# Tuning an antibody Fv against an archaeal Sm protein

The target is an archaeal Sm domain-containing protein: MRPLTLLMKSVGSNVRLKLKDNSIYVGRLIECDEHMNVILQNAQEIIDEEKRIGYGKIFIRGNNILYIIISPGK

The starting Fv, numbered sequentially along each chain (H: heavy, L: light), is: VH: QVQLQQSGAELVRPGTSVKVSCKASGYTFTDFPIQWIKQRPGQGLEWIGVILASLRFIDYNANFKGKATLTADKSSSIVYMQLSSLTSDDSAVYFCARADEETNSPFDYWGQGTTLTVSS VL: DVVMTQTPLSLPVSLGDQASISCSSSQSLLDSNVTRPPHWYLQKPGQSPKLLIYKISNRASGVPDRFSGSGSGTYFTLKISRVEAEDLGVYFCSQESDDSITFGGGTKLEIK

This is the structural model for those sequences.
Amino acid sequence: MRPLTLLMKSVGSNVRLKLKDNSIYVGRLIECDEHMNVILQNAQEIIDEEKRIGYGKIFIRGNNILYIIISPGK
Amino acid sequence: QVQLQQSGAELVRPGTSVKVSCKASGYTFTDFPIQWIKQRPGQGLEWIGVILASLRFIDYNANFKGKATLTADKSSSIVYMQLSSLTSDDSAVYFCARADEETNSPFDYWGQGTTLTVSS
Amino acid sequence: DVVMTQTPLSLPVSLGDQASISCSSSQSLLDSNVTRPPHWYLQKPGQSPKLLIYKISNRASGVPDRFSGSGSGTYFTLKISRVEAEDLGVYFCSQESDDSITFGGGTKLEIK
């Protein structure tokens, strides 16, 4: 299965994204496309072990994503 | 240079509809969502909704569902906002805005505003 | 429903004064280590709002260092160390949630 096809089938799952600037985002994947552009809901940026920034719904461009970890369910 | 150019002022009658445009230039239109904001005279700012053409994603403030309809034309890089069943409460300045990646602020670039006057 | 409450609504100052504007969020915090950072905007008469401070304390490009932001949890402050004529206008805070983006009611910074 191609990685992008797995991502599209994973709409509704929790994901962890590492961006090329080394920032880390977690949230529920609610939209994605063939370019790995994504919308997360209940999105948080992990700053460190003790701090997170809450964003609600955010759009992240695929060209900024280094990798995605998909978690089954919640 | 990122630019958002809005259509000109509108004077319309109650009970009609109006369509306001926001033309994006200086960037790849499908890479960023466009937000819409209402400001009545002497009042604060209200978020109306957001459209992202690349994902066909649209979200509305609950207070504007049924009032506002957002659409996009990818080929011309234009977002439209239609306001229906106009009343005097719809008289306002309407802004479109775009996020910036460095700030992650949804309203870093703003259009010049479109004044809508609904006459009795 | 998230409500952003700004105080004061009007802030008369003399040029050179220090000014302080606050913004509080009605949101419920599910976790004490999560912050929903506000952004601050200045709208000068006859203009569109402009981004001033993003994510609590970061100055936008071209914003002078006399502007500073701080806060945590649900209470946030914008300070101007020495008010200049170009700083006059209406200041808004904003906060994002899953359902909406909410603005404070605004603070008019004006000359005494």

All structures and outcomes here are computed predictions, with no affinity measurements behind them.

## The CDR loops and the target's strands

The first design, H:A99->S / H:E102->P / L:P37->V, ranks worse than the start, which remains the template for further replacements. Of the original residues, only L:P37 has a steady partner, target I53. The model cannot place the new design reliably, so the cause stays open.

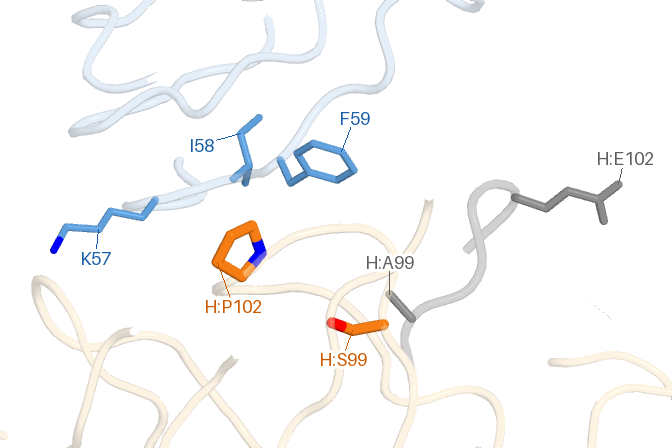
H:E102->P / H:A99->S overlaid on the template's pose near target K57, I58 and F59, with old side chains gray, new ones orange and target residues blue. Dashes in these pictures mark polar contacts in a single prediction; only those that persist from model to model count as bonds in the text.

L:V34->Q / L:T35->D / L:K55->V is predicted to weaken binding sharply. In the template, L:V34 rests against target Q44 and R52, L:T35 pairs its backbone with target R52 and G54, and L:K55 hydrogen-bonds to target Y55. Disturbing this whole patch may be too much, though there is no dependable pose to confirm it.

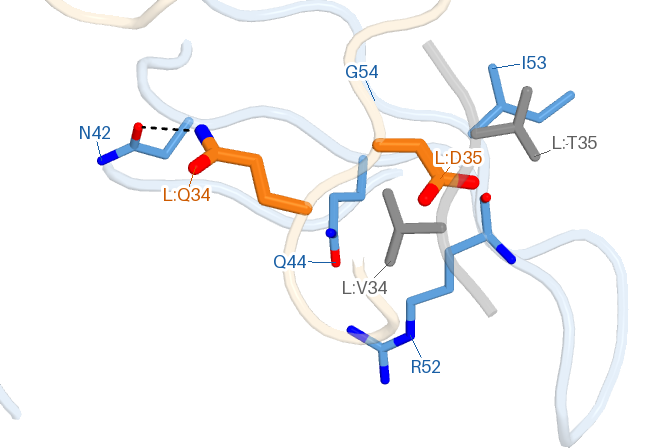
L:T35->D / L:V34->Q beside target Q44, R52 and G54.

H:D31->R ranks about level with the template. A salt bridge to target R61 gives way to two neighboring positive charges, and L:K55 loses its hydrogen bond to target Y55. Both changes look costly, so the tie suggests that neither interaction contributes much.

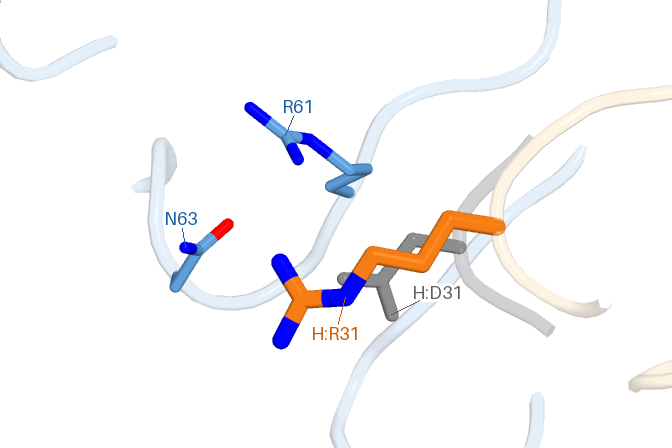
H:D31->R near target R61 and N63.

With H:D31->Q / H:L52->G / L:K55->M, the Fv is far less likely to bind, by the model. No trustworthy pose emerges. Glycine removes the side chain that covers target F59, while the other replacements remove the charge facing target R61 and the donor to target Y55. Since H:31 tolerates arginine, suspicion falls more on H:52 and L:55.

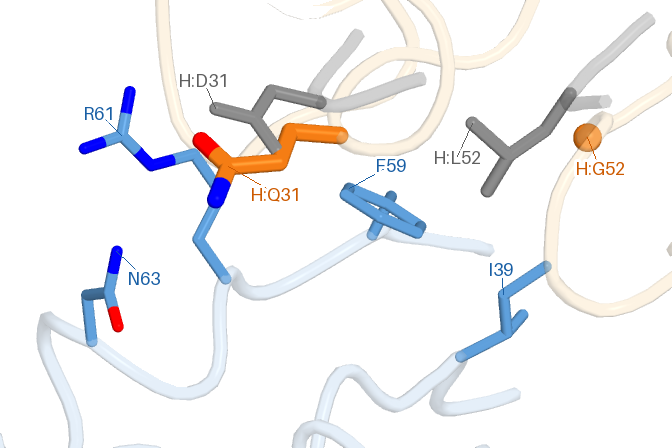
H:D31->Q / H:L52->G with target I39, F59 and R61.

H:F57->R / L:P37->V ranks far worse, leaving the start as the template. The original side chains make nonpolar contacts, H:F57 with target I39 and L:P37 with target I53. A charged arginine is plausibly a poor partner for isoleucine, but the pose is uncertain and the two effects cannot be separated.

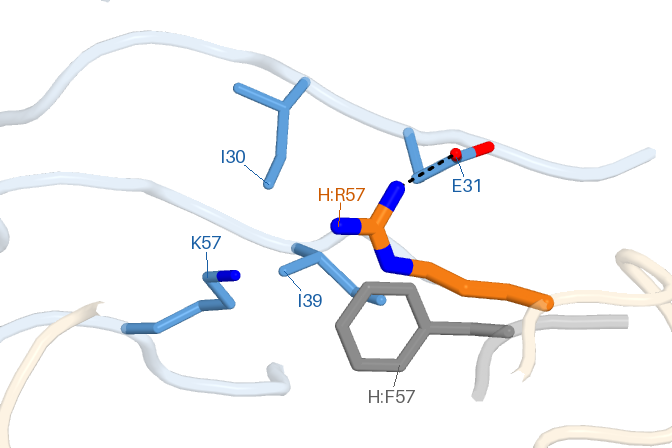
H:F57->R among target I30, E31, I39 and K57.

## CDR-H3 and the strand around target F59

H:E102->V / H:N104->Y is computed to be favorable and becomes the template. H:E102 has no lasting contact, whereas H:V102 forms a main-chain hydrogen bond with target F59. Valine favors extended backbones, which may help the loop pair with this strand. H:Y104 leans on target K57, where the asparagine only grazes the surface. H:T103 also picks up target Y55 and H:F57 adds target I30 and K57, while H:P33 leaves target F59. The credit belongs to the pair.

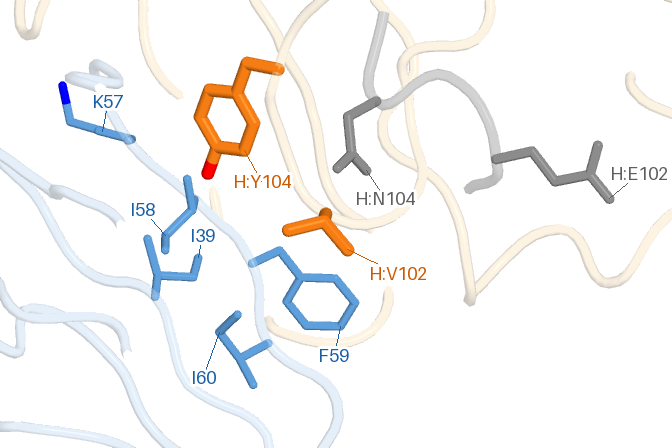
H:N104->Y / H:E102->V along target K57 to I60, with the old binder overlaid on the new pose.

H:V102->P / H:Y104->G leaves the ranking essentially unchanged and is not kept. Proline preserves the backbone bond to target F59 and touches target Y25, while glycine gives up most contact with target K57. This suggests that backbone pairing matters more than a ring at H:104.

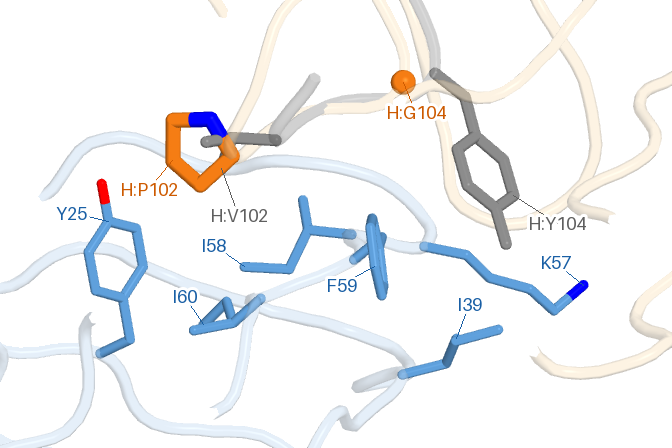
H:V102->P / H:Y104->G near target Y25, K57 and F59.

## The loops along target I53 to R61

L:P37->V / L:P38->S / L:E96->N is predicted to strengthen binding, and all three replacements enter the template. L:V37 retains the contact with target I53, adds target Y55 and hydrogen-bonds to the backbone of target G54. Unlike proline, valine has a backbone NH to offer a neighboring strand. L:S38 has no steady contact, and L:N96 only brushes target Y55. Elsewhere, L:K55 gains a salt bridge to target E45 and H:Y104 reaches target F59, although H:F57 releases target I30 and K57.

The valine is a tempting explanation, but it is never tested alone and also appears in two earlier designs that rank worse.

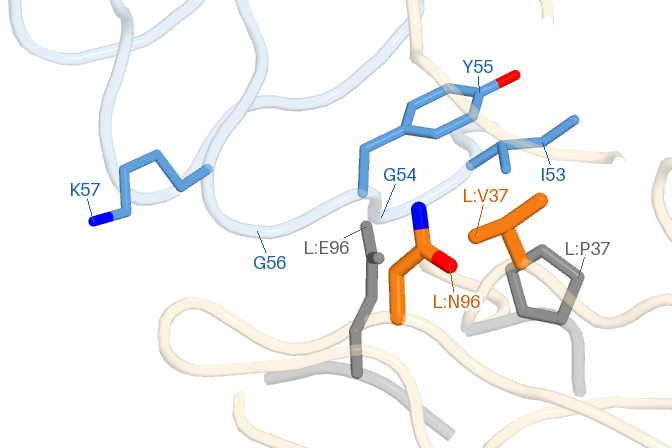
L:P37->V / L:E96->N along target I53 to K57.

H:Y104->L ranks better and is carried forward. The tyrosine sits against target I58 and F59, yet the leucine only skims target K57 and F59. The gains appear elsewhere: H:V102 meets target I58, and H:S54 and the H:D31 backbone hydrogen-bond to target R61 as the H:D31 salt bridge disappears. The smaller side chain may let the surrounding loops settle better.

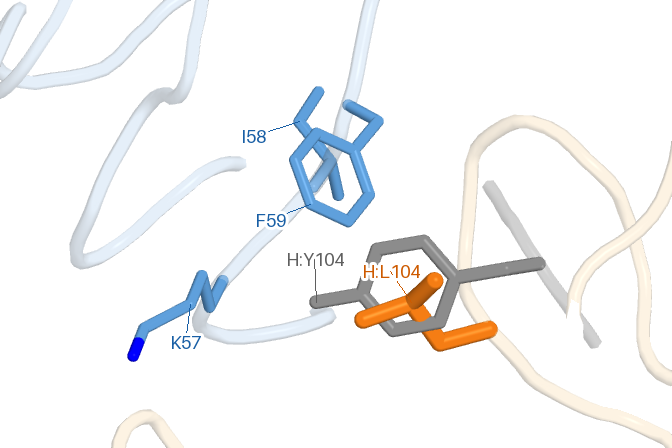
H:Y104->L beside target K57, I58 and F59.

H:T30->P / H:V102->W / H:L104->E is computed to be strongly unfavorable. Tryptophan reaches target L19 and N64 but forfeits valine's backbone bond to target F59 and its contacts with target Y25 and I58. Its bulk may pull the loop out of line. The hydrogen bonds from H:30, H:31 and H:54 to target R61 also vanish, although the H:D31 salt bridge returns. H:E104 stays peripheral. Any of the three replacements could contribute.

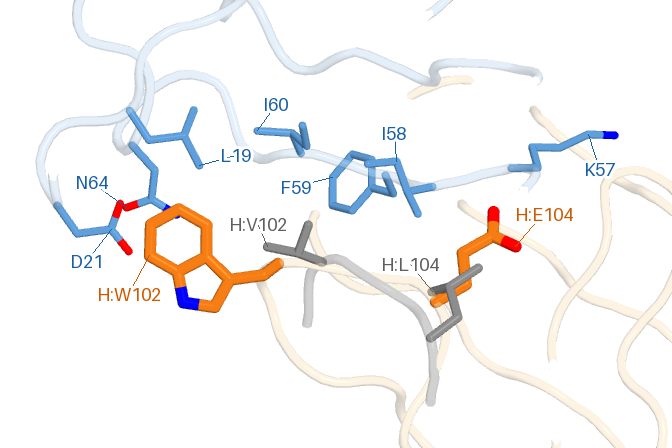
H:V102->W / H:L104->E with target L19, K57, F59 and N64.

H:E101->P makes little difference to predicted binding. In the starting Fv this glutamate bonds to target R61 and N64, but in the current template it only grazes target F59 and N64. Proline similarly skims target F59, so there seems little to lose. The template keeps glutamate.

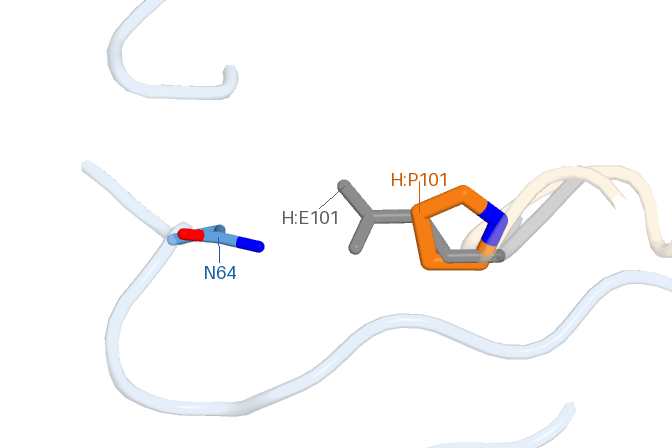
H:E101->P near target N64.

H:E101->Q / L:R36->Y also ties with the template and is set aside. The glutamine remains marginal, and tyrosine rests on target G54, which arginine merely brushes. H:D31 loses its backbone bond to target R61, so the changes may be small or may cancel.

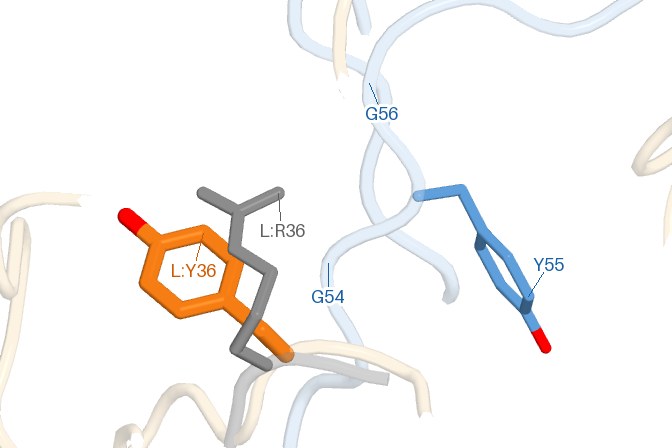
L:R36->Y beside target G54, Y55 and G56.

## The light-chain contacts and CDR-H2

L:K55->Y makes the Fv much less likely to bind, by the model. The lysine pairs its charge with target E45 and lies against target I53. Tyrosine cannot make that salt bridge, and its ring may fit poorly, though no reliable pose shows this. The single replacement does isolate the position's importance, and it fits the large drops in the earlier designs carrying valine or methionine here.

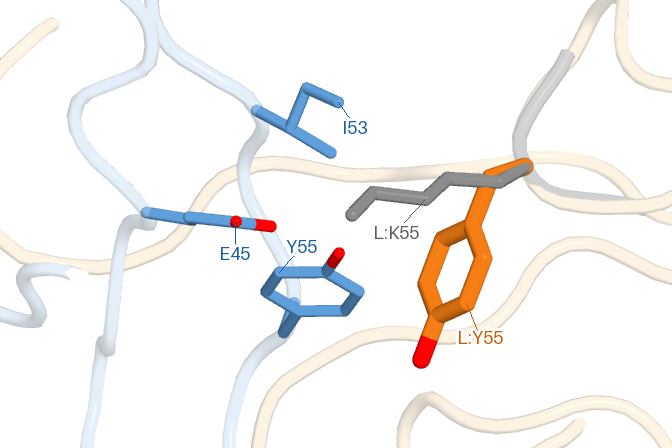
L:K55->Y overlaid on the template's pose near target E45, I53 and Y55.

L:T35->N is computed to be roughly neutral, and threonine stays. Both residues hydrogen-bond to target R52 and G54 from backbone to backbone, which probably explains why the side chain can change.

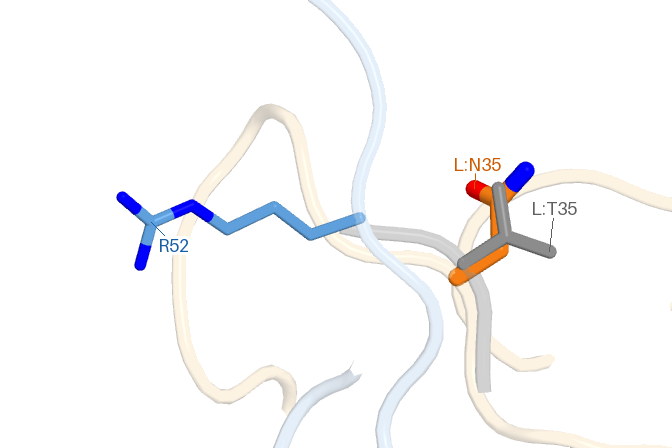
L:T35->N next to target R52.

With L:N96->I, the ranking again holds about steady and the template is retained. Both side chains only skim the surface around target Y55. L:R36 gains a bond to that residue's backbone, while H:D31 loses its bond to target R61 and H:V102 leaves target Y25, apparently an even trade.

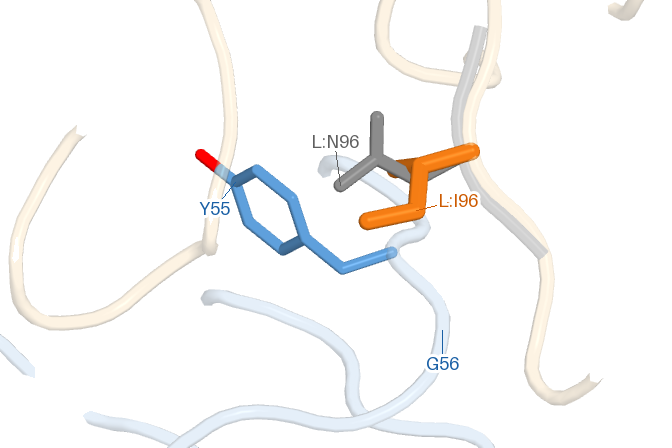
L:N96->I near target Y55 and G56.

H:F57->E / L:T35->I / L:R36->G is predicted to weaken binding and is dropped. H:F57 covers target I39 and F59, whereas glutamate finds no stable partner. L:I35 keeps the backbone pairing and adds contact with target I53, and L:G36 remains marginal. Lost hydrophobic contact is a plausible cause, consistent with the earlier arginine design at H:57. However, glycine may also loosen CDR-L1, where L:V34 lets go of target R52.

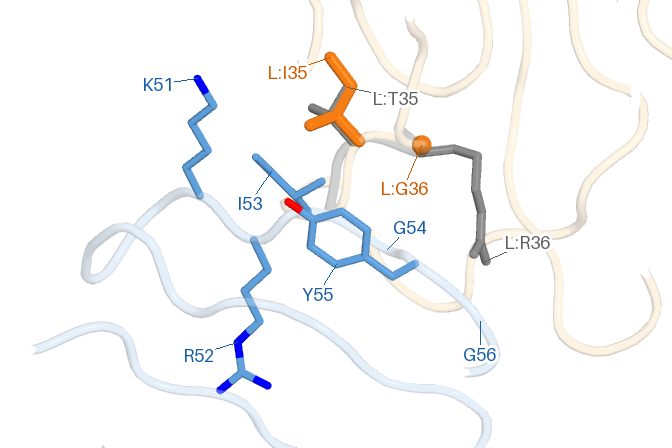
L:T35->I / L:R36->G along target K51 to G56.

## The interface as a whole

The best design carries H:E102->V / H:N104->L / L:P37->V / L:P38->S / L:E96->N and ranks far better than the start, with moderate confidence in its modelled interface.

Its sequence is: VH: QVQLQQSGAELVRPGTSVKVSCKASGYTFTDFPIQWIKQRPGQGLEWIGVILASLRFIDYNANFKGKATLTADKSSSIVYMQLSSLTSDDSAVYFCARADEVTLSPFDYWGQGTTLTVSS VL: DVVMTQTPLSLPVSLGDQASISCSSSQSLLDSNVTRVSHWYLQKPGQSPKLLIYKISNRASGVPDRFSGSGSGTYFTLKISRVEAEDLGVYFCSQNSDDSITFGGGTKLEIK

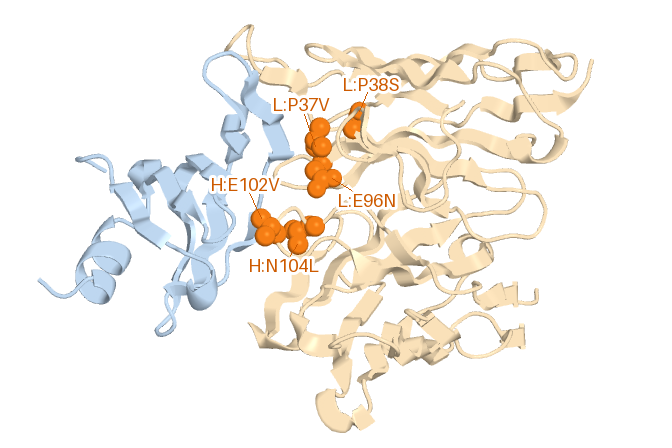
The final complex, with the target pale blue, the binder pale orange and side chains that differ from the start as orange spheres.

The predictions favor a binder that pairs its backbone with the target's strands in two places. CDR-L1 follows target R52 to G54 through L:N33, L:T35 and L:V37, and CDR-H3 meets target F59 through H:102. Compact nonpolar side chains appear to suit L:37 (valine) and H:102 (valine or proline), while L:35 accepts threonine or asparagine.

Around those pairings, the favored design covers target F59 and I39 with the hydrophobic cluster of H:L52, H:L55 and H:F57. It keeps lysine at L:55 opposite target E45 and uses leucine rather than tyrosine at H:104, the two preferences backed by single replacements. H:D59 and L:D98 add polar contacts to target K57, though neither is varied.

The predictions argue against replacing L:K55 and, less directly, against charge at H:57, glycine at H:52 or a bulky ring at H:102. H:31, H:101 and L:96 tolerate the single replacements tried, and a salt bridge to target R61 appears dispensable.